# Antibody Fv designs against an alphaproteobacterial monooxygenase

The site on this monooxygenase from Alphaproteobacteria posed a problem of mixed chemistry. Its helices and adjoining loops placed acidic and basic side chains among proline, methionine and tyrosine, so a binder had to cover nonpolar surface while accommodating charges of both signs. All structures and outcomes here were computed, and no experiment supports them.

Target sequence: MGRVLAVVTYGLPEGTSREAAVQMFRDSIPRYMATEGLLRKNVLYREGLGGGAYLWESQEAAEAAYNPEWVAYMTEKYNQPPTVEFYEMPITMDREYDTVYDEGAVADAAE

Starting Fv: VH: QVQLQQSGPELVRPGVSVKISCKGSGYTSKYDSFHWVKQSHAESLEWIGVIFLRESYTNYNQKFKDKATMTVDISSSTAYLELARLTSEDSAIYYCARALPGTLTLAYWGQGTLVTVSS VL: DIVMTQTPKFLLVSAGDKVTITCKASQSVVFFLTWYQQKPGQSPKLLIYYADNRHTGVPDRFTGSGYGTDFTFTISTVQAEDLAVYFCQQDFDSPMTFGGGTKVEIK

Co-folded model of the target and the binder:
């Protein structure tokens, strides 16, 4: 099965400045850089809310990542349990790197 | 079996730079990284930073940001730590280390490289 | 930075004694806490990770426990070969800071 997007949101503690939130996100970078199967993470911020859009190489990688250990990590870091929604990503159009991922093309080449 | 072999001891004068190497073997993951740790004395371990092999992404302990430069040569599986403008405070044993896959848990350590800065 | 305070700094014990070392974090690190052993003249060796998981090949006399800010490392029946400095380390957030170490000597 192809790529999966996990959309994660969580509340930020009351009064958290944008600068403080960004530093919290920055401190976590090595953890996600070490994470197997994670293709991209876009950190999301708005006043009172943090989040991430996580692009996973497979459903299996995504499911392995959203385990009790990760929930504990997120809950302690942000003082609230995260909300996670999964989406299939059959097509990815990337104009920054001028690439197109199409699961239909990958499946045809493999057969 | 992951193995890390570091370059030999360095005796240098203040003000110069030194570059330490750490050659890894038995390693195959594209998500892997090298960590560097300074030991100034028996009871002082300090994390310098991590470099991820594929992206060459680096994350430094801010204390070492202007002192240390980490690089990697993927083709030879060799990591490097360069220490600039050495002072006596830089005299220490420097370790490279690698983590268990998918973690930051330092399971594999090089033998250490002694750097002695003397006037 | 998360400060890791390790106590005691020094223990002098007899073979067969129980050794207990504590590590306190300045803020919660959940279970992202590692224990290392460093024998004289050697590199650090991973003993316990994620607070209570023994690494492969580590004898069962070495145990860890704790969550949040307070962690404990225990050697149930210390042996002469356990003479070493023991360190805790957190990897919850960068920089991944170490405790100040505990030197264990055997009479």
């Amino acid at each position: 099965m192809g790529r999966v997007l996990a959309v994660v949101t969580y509340g930020l503690p009351e009064g958290t400045s944008r600068e403080a939130a960004v530093q919290m996100f920055r401190d976590s970078i090595p953890r996600y850089m070490a994470t197997e199967g994670l293709l991209r993470k876009n950190v999301l911020y708005r006043e009172g809310l943090g989040g991430g859009a996580y692009l996973w190489e497979s459903q299996e990688a995504a499911e392995a990542a959203y385990n009790p250990e990760w929930v504990a990590y997120m809950t302690e870091k942000y003082n609230q349990p995260p909300t996670v929604e999964f989406y299939e990503m059959p097509i990815t159009m990337d104009r920054e790197y001028d690439t197109v991922y199409d699961e239909g093309a990958v499946a045809d080449a493999a057969e | 079996q992951v193995q890390l072999q570091q370059s030999g001891p360095e005796l240098v004068r203040p003000g110069v730079s030194v570059k330490i190497s750490c050659k890894g073997s038995g390693y195959t993951s594209k998500y892997d990284s090298f960590h560097w740790v300074k030991q100034s004395h028996a009871e002082s371990l300090e994390w310098i930073g991590v470099i991820f092999l594929r992206e060459s992404y680096t994350n430094y302990n801010q204390k070492f940001k202007d002192k240390a430069t980490m690089t990697v040569d993927i083709s030879s599986s060799t990591a490097y730590l360069e220490l600039a403008r050495l002072t006596s405070e830089d005299s220490a044993i420097y370790y490279c280390a690698r983590a268990l896959p998918g973690t930051l848990t330092l399971a594999y350590w090089g033998q250490g490289t002694l750097v002695t800065v003397s006037s | 930075d998360i400060v890791m305070t390790q106590t005691p700094k020094f223990l002098l014990v007899s073979a067969g004694d129980k050794v207990t070392i504590t590590c306190k974090a300045s803020q919660s690190v959940v279970f992202f806490l590692t224990w290392y052993q460093q024998k004289p003249g050697q590199s650090p060796k991973l003993l316990i990770y994620y607070a209570d998981n023994r690494h492969t090949g580590v004898p069962d006399r070495f145990t860890g426990s704790g969550y949040g800010t307070d962690f404990t490392f225990t050697i149930s029946t210390v042996q002469a070969e356990d003479l070493a400095v023991y360190f805790c380390q957190q990897d919850f957030d960068s920089p991944m800071t170490f405790g100040g170490g505990t030197k264990v000597e055997i009479k």

Numbering runs sequentially along each chain rather than by an antibody scheme, and residues named without a chain belong to the target. Each design was compared with the parent sequence, the best one up to that point.

Design 1. Heavy-chain N59Y/G102N was predicted to bind better and became the parent sequence. Heavy-chain Asn59 in CDR-H2 had reached only Pro30, whereas tyrosine also lay against Arg26 and Ile29 and hydrogen-bonded to the Arg26 backbone. In CDR-H3, asparagine replaced a glycine that had grazed the target, and it bonded to the Glu36 backbone. Either substitution, or both, could have supplied the gain.

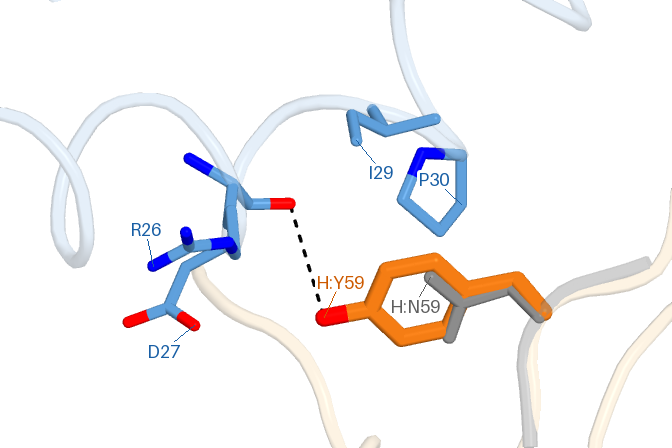
Heavy-chain N59Y beside Arg26, Asp27, Ile29 and Pro30, with the old side chain gray, the new one orange and target residues blue. Here and below, any dashes link polar atoms that lie close in one sampled model; only those that persist from model to model count as bonds in the text.

Design 2. Light-chain S28E/F92Y left the modelled interaction about as strong, and the parent sequence stayed. In CDR-L1, glutamate gave up the serine's hydrogen bond to Glu76 and put like charges together. The CDR-L3 tyrosine kept Tyr73 and bonded to the Lys77 backbone, but packed less widely than phenylalanine. Gains and losses may have offset each other.

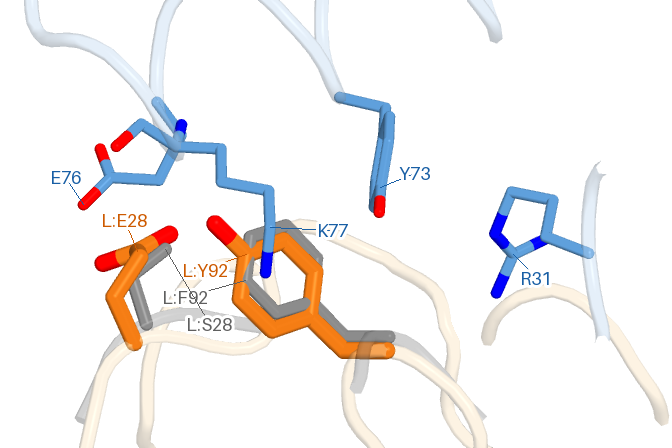
Light-chain S28E/F92Y with Arg31, Tyr73, Glu76 and Lys77.

Design 3. Heavy-chain F52T with light-chain F32V came out behind in the prediction and was dropped. Heavy-chain Phe52 had covered Met33 and Ala34, while threonine reached only Met33. The valine merely brushed Arg31 and Tyr73, where a ring had rested. Reduced nonpolar coverage was a plausible cause, though the substitutions were not separated.

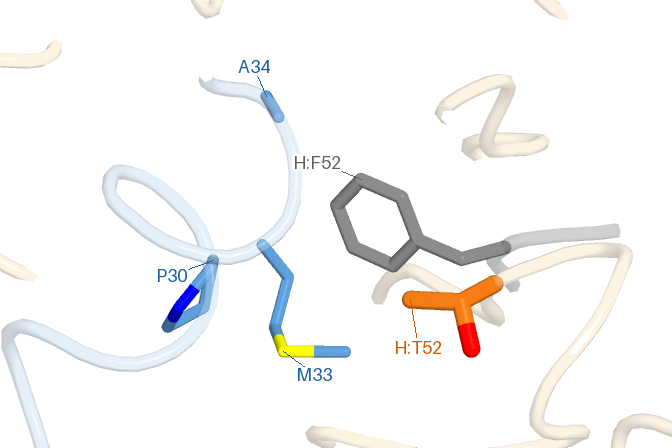
Heavy-chain F52T near Pro30, Met33 and Ala34.

Design 4. Heavy-chain V50I/Y59W made little difference to predicted binding and was not kept. Isoleucine met Pro30 as valine had. Tryptophan preserved the bond to the Arg26 backbone and the packing against Ile29 and Pro30, suggesting that another large ring with a hydrogen-bond donor could do the tyrosine's job.

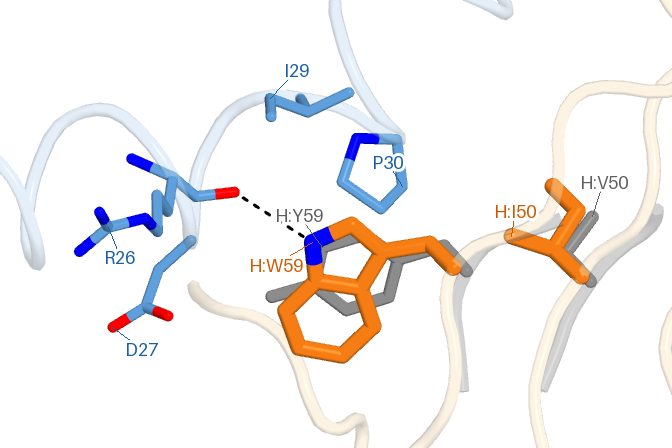
Heavy-chain V50I/Y59W with Arg26, Asp27, Ile29 and Pro30.

Design 5. Heavy-chain Y59V with light-chain S28K was expected to be a weaker binder and was set aside. Valine retained Pro30 but lost Arg26 and Ile29, consistent with a need for length and a donor there. The lysine lay against Glu76 without forming a salt bridge or keeping the serine's hydrogen bond.

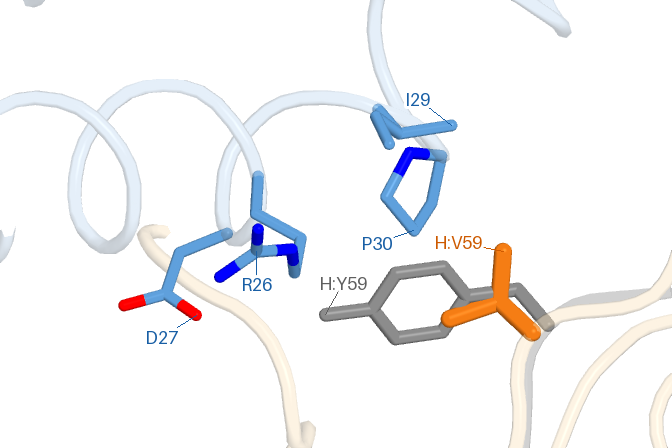
Heavy-chain Y59V beside Arg26, Asp27, Ile29 and Pro30.

Design 6. With light-chain D91S/M96E the modelled interaction got weaker, so the parent sequence stood. Serine kept the backbone hydrogen bond to Arg31 but could not replace the aspartate's salt bridge. Light-chain position 96 had no lasting target contact before or after. The lost charge pair may have mattered, as may the new acid.

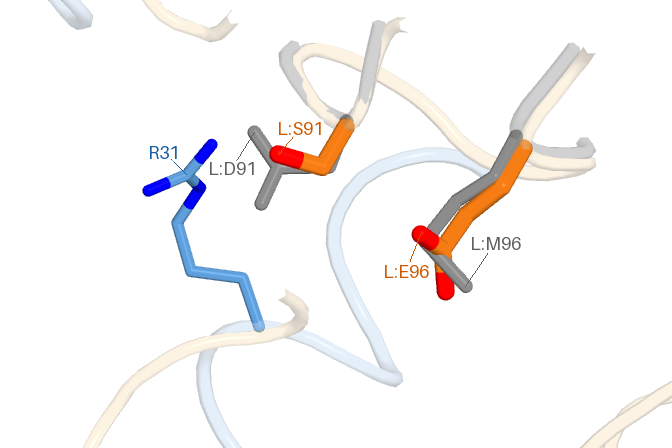
Light-chain D91S/M96E with Arg31.

Design 7. Heavy-chain F52L/L104E was predicted to bind far worse and was discarded. No reliable pose emerged, so the new contacts were unknown. The substitutions removed the ring over Met33 and Ala34 and put a charge where CDR-H3 leucine had covered Pro30 and Arg31, possibly disrupting a nonpolar patch.

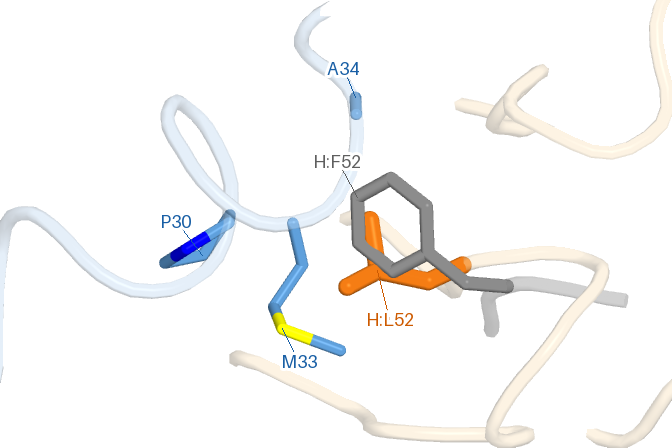
Heavy-chain F52L with Pro30, Met33 and Ala34.

Design 8. Heavy-chain V50L with light-chain D93K was predicted to destabilize the complex greatly and was not retained. Leucine still met Pro30. Light-chain Asp93 had sat near the like-charged Asp27 but formed a salt bridge with Lys77, which lysine lost while hardly reaching Asp27. Neighbouring light-chain Ser94 also lost its bonds to the Asp27 backbone, so the charge reversal may have unsettled CDR-L3.

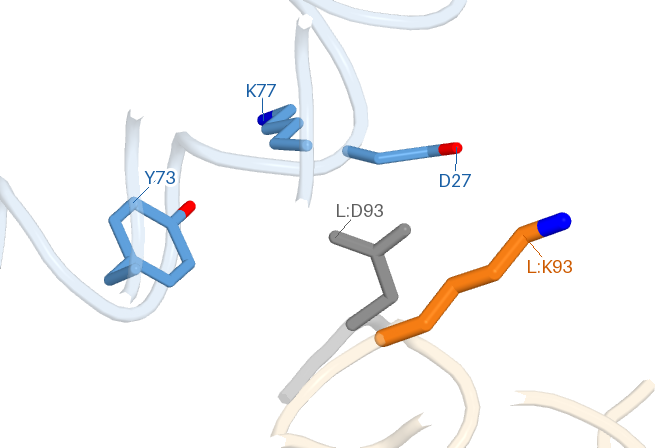
Light-chain D93K among Asp27, Tyr73 and Lys77.

Design 9. Heavy-chain F52Y with light-chain F31G came out about level in the prediction, leaving the parent sequence in place. Tyrosine kept Met33 and traded Ala34 for a bond to the Pro30 backbone. Glycine gave up Glu69, which light-chain Tyr50 picked up. The salt bridge from light-chain Asp91 also disappeared, so its loss was not always costly overall.

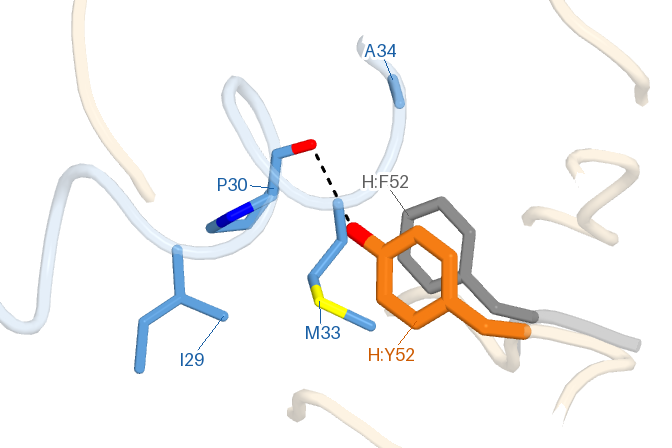
Heavy-chain F52Y near Ile29, Pro30, Met33 and Ala34.

Design 10. Heavy-chain N102Y with light-chain V30L was predicted to bind worse and was dropped. Tyrosine touched Glu36 without the asparagine's backbone bond, and heavy-chain Tyr31 lost its hold on Glu36 and Gly37. The leucine met Tyr73 instead of Ala72 and Glu76. The added bulk may have shifted the Fv on the site.

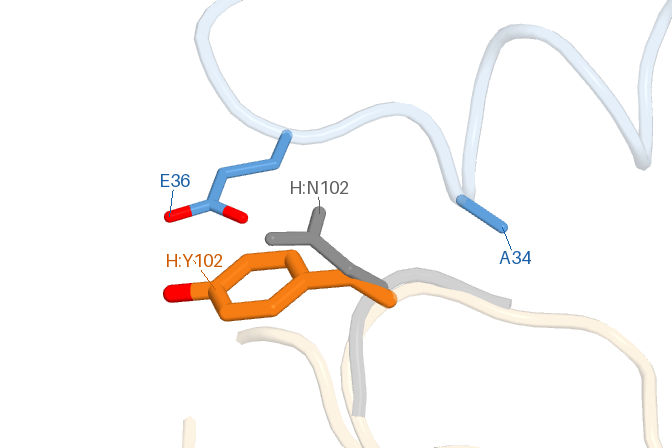
Heavy-chain N102Y with Ala34 and Glu36, the old binder overlaid on the new pose.

Design 11. Light-chain F31G/F32L came out ahead in the prediction and became the parent sequence. Glycine lost Glu69, and leucine only skimmed Arg31 and Tyr73, where phenylalanine had packed. Light-chain Val30 gained contact with Tyr73. Removing the rings may have let CDR-L1 settle differently, but the contacts did not readily explain the gain.

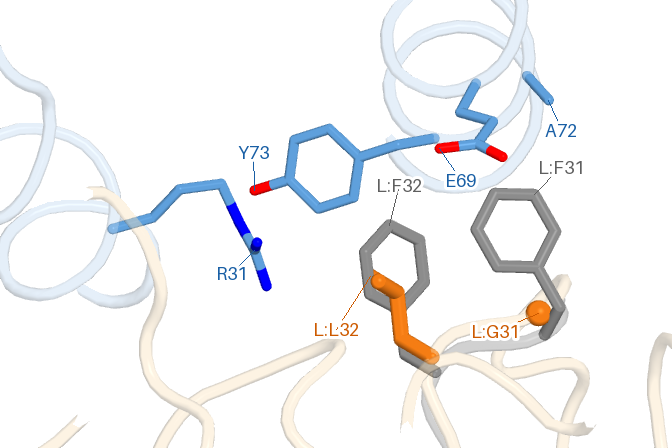
Light-chain F31G/F32L with Arg31, Glu69, Ala72 and Tyr73.

Design 12. Light-chain D52S/D91L was expected to be a much weaker binder and was discarded. Light-chain position 52 in CDR-L2 stayed clear of the target. Leucine lost both the salt bridge and the backbone bond to Arg31, and heavy-chain bonds to Glu36 and Gly37 vanished too. A nonpolar group probably suited the arginine's charged tip poorly.

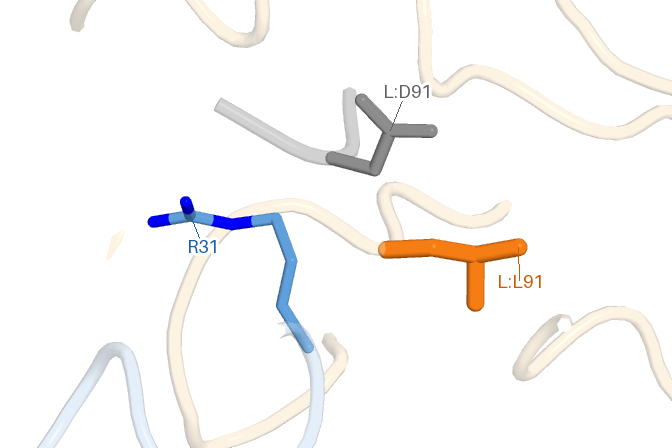
Light-chain D91L beside Arg31.

Design 13. Heavy-chain L53I/E55R was predicted to stabilize the complex and was carried forward as the parent sequence. The glutamate had touched Met33, but neither new CDR-H2 residue held any steady target contact. Direct contacts therefore offered no explanation, and an effect on loop shape or overall charge remained conjecture.

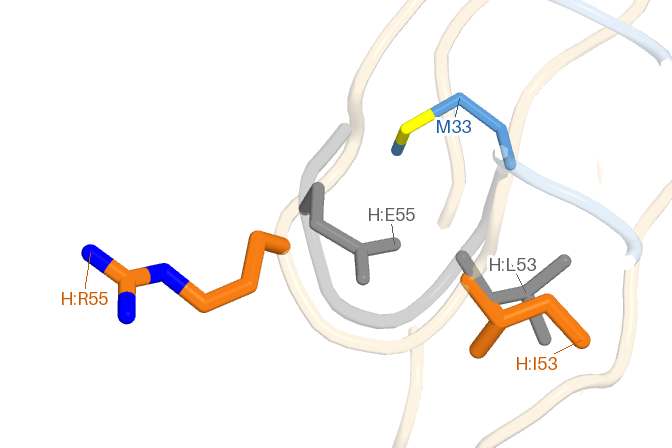
Heavy-chain L53I/E55R with Met33.

Design 14. Light-chain S28K/D52S left predicted binding essentially unchanged and was not kept. Lysine rested against Glu76 as serine had, again with no salt bridge, and light-chain position 52 still made no contact. This tolerance suggested that heavy-chain Y59V had been the costlier substitution in design 5, although the parent sequences differed.

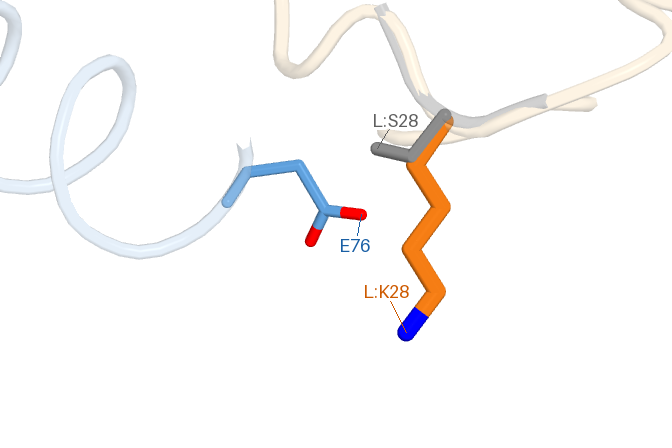
Light-chain S28K next to Glu76.

Design 15. The modelled interaction got much weaker with heavy-chain Y31L/V50T, which was dropped. Heavy-chain Tyr31 in CDR-H1 had lain against Glu36 and bonded to the Gly37 backbone, and leucine did neither. Threonine lost only a marginal touch on Pro30, making the tyrosine the likelier source of the decline.

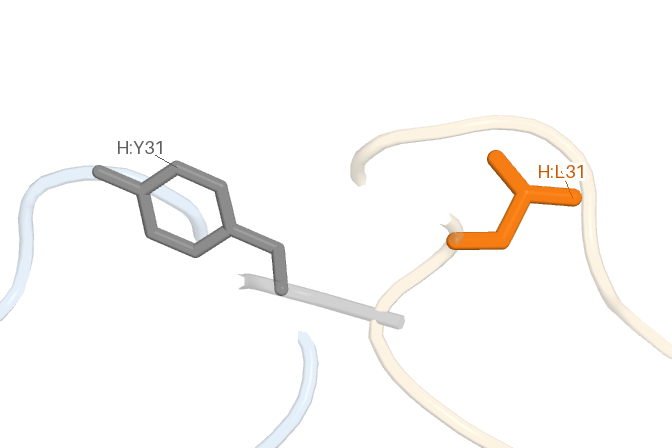
Heavy-chain Y31L, with the old binder overlaid on the new pose and no target residue near enough to draw.

Design 16. Light-chain L32D/S94R fell far behind in the prediction and was set aside. Aspartate made no salt bridge with Arg31 and only grazed Tyr73. Light-chain Ser94 had fitted against Asp27 and Pro30, whereas arginine kept a bond to the Asp27 backbone but lost that packing and the backbone-to-backbone bond. It may have been too large for the space.

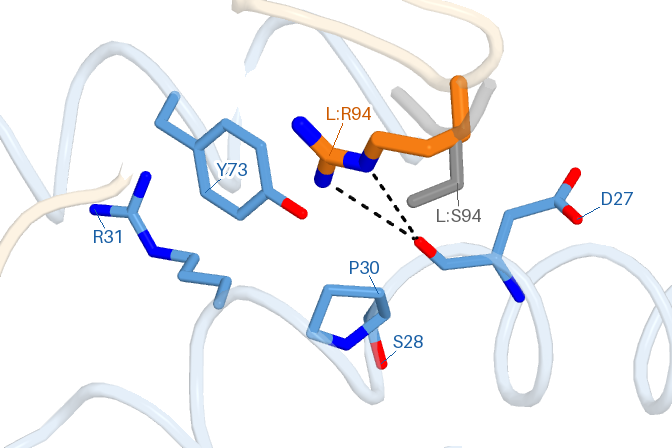
Light-chain S94R with the target's Asp27, Ser28, Pro30, Arg31 and Tyr73.

Design 17. Light-chain F92Y/S94T was expected to be a weaker binder, and the parent sequence stayed. Tyrosine kept the phenylalanine's contacts and added a bond to the Lys77 backbone. Threonine lost the backbone-to-backbone bond and packing with Asp27. Since F92Y had been tolerated in design 2, the threonine's extra methyl group was the likelier problem.

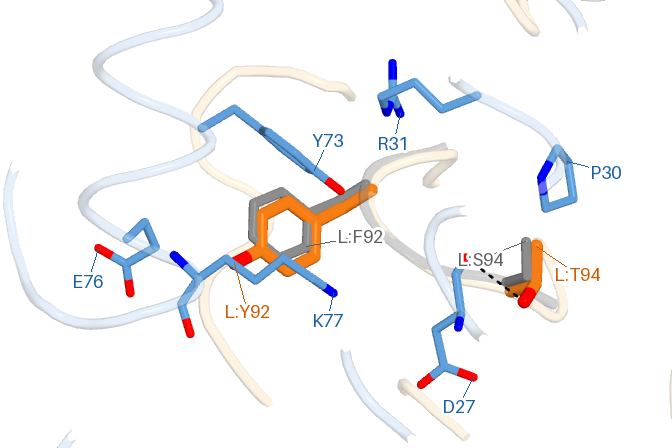
Light-chain F92Y/S94T among Asp27, Pro30, Arg31, Tyr73, Glu76 and Lys77.

Design 18. Heavy-chain Y31T with light-chain V30F was predicted to bind much worse and was discarded. Threonine touched Ala34 and bonded to Glu36 but lost the Gly37 backbone. The phenylalanine kept Tyr73 and lost Glu76, as light-chain Ser28 and Phe92 also did. Both edges of the interface changed, so either substitution could have been responsible.

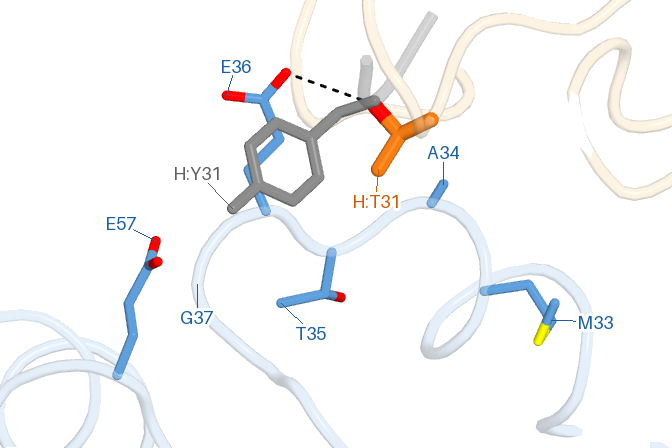
Heavy-chain Y31T near Met33, Ala34, Thr35, Glu36, Gly37 and Glu57.

Design 13 was the best overall, combining heavy-chain L53I/E55R/N59Y/G102N with light-chain F31G/F32L. It had a confidently modelled interface and was predicted to bind far better than the starting Fv.

Final Fv: VH: QVQLQQSGPELVRPGVSVKISCKGSGYTSKYDSFHWVKQSHAESLEWIGVIFIRRSYTYYNQKFKDKATMTVDISSSTAYLELARLTSEDSAIYYCARALPNTLTLAYWGQGTLVTVSS VL: DIVMTQTPKFLLVSAGDKVTITCKASQSVVGLLTWYQQKPGQSPKLLIYYADNRHTGVPDRFTGSGYGTDFTFTISTVQAEDLAVYFCQQDFDSPMTFGGGTKVEIK

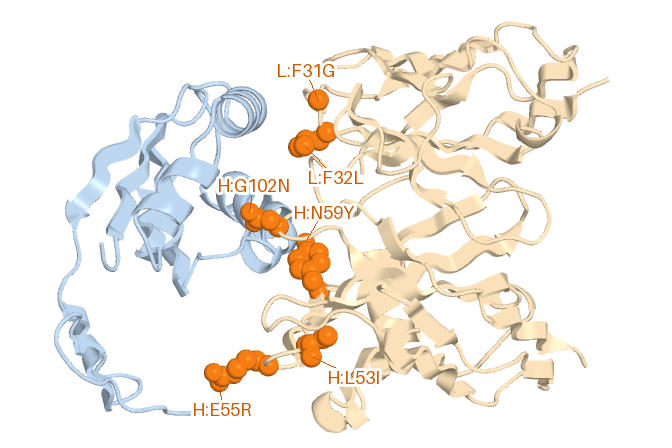
The final complex, with the target pale blue, the binder pale orange and side chains that differ from the start as orange spheres.

Because substitutions came in pairs, preferences at single positions were inferences. On the heavy chain, the predictions favored nonpolar cover of Ile29, Pro30, Met33 and Ala34, from an aromatic ring at 52, Tyr57, Leu104, and tyrosine or tryptophan at 59, which also bonded to the Arg26 backbone. They favored heavy-chain Tyr31 and Asn102 as partners for the backbone of the Glu36–Gly37 loop.

On the light chain, the predictions favored Asp91 facing Arg31, Asp93 facing Lys77, a ring at 92 against Tyr73 and a small serine at 94 beside Asp27. They also favored a compact CDR-L1 with Val30, Gly31 and Leu32, while position 28 tolerated either charge. The changes to avoid, on this modelled evidence, were removing the rings at heavy-chain 31, 52 or 59, replacing the CDR-L3 aspartates, enlarging light-chain 30 or 94, and putting an acid at heavy-chain 104 or light-chain 32.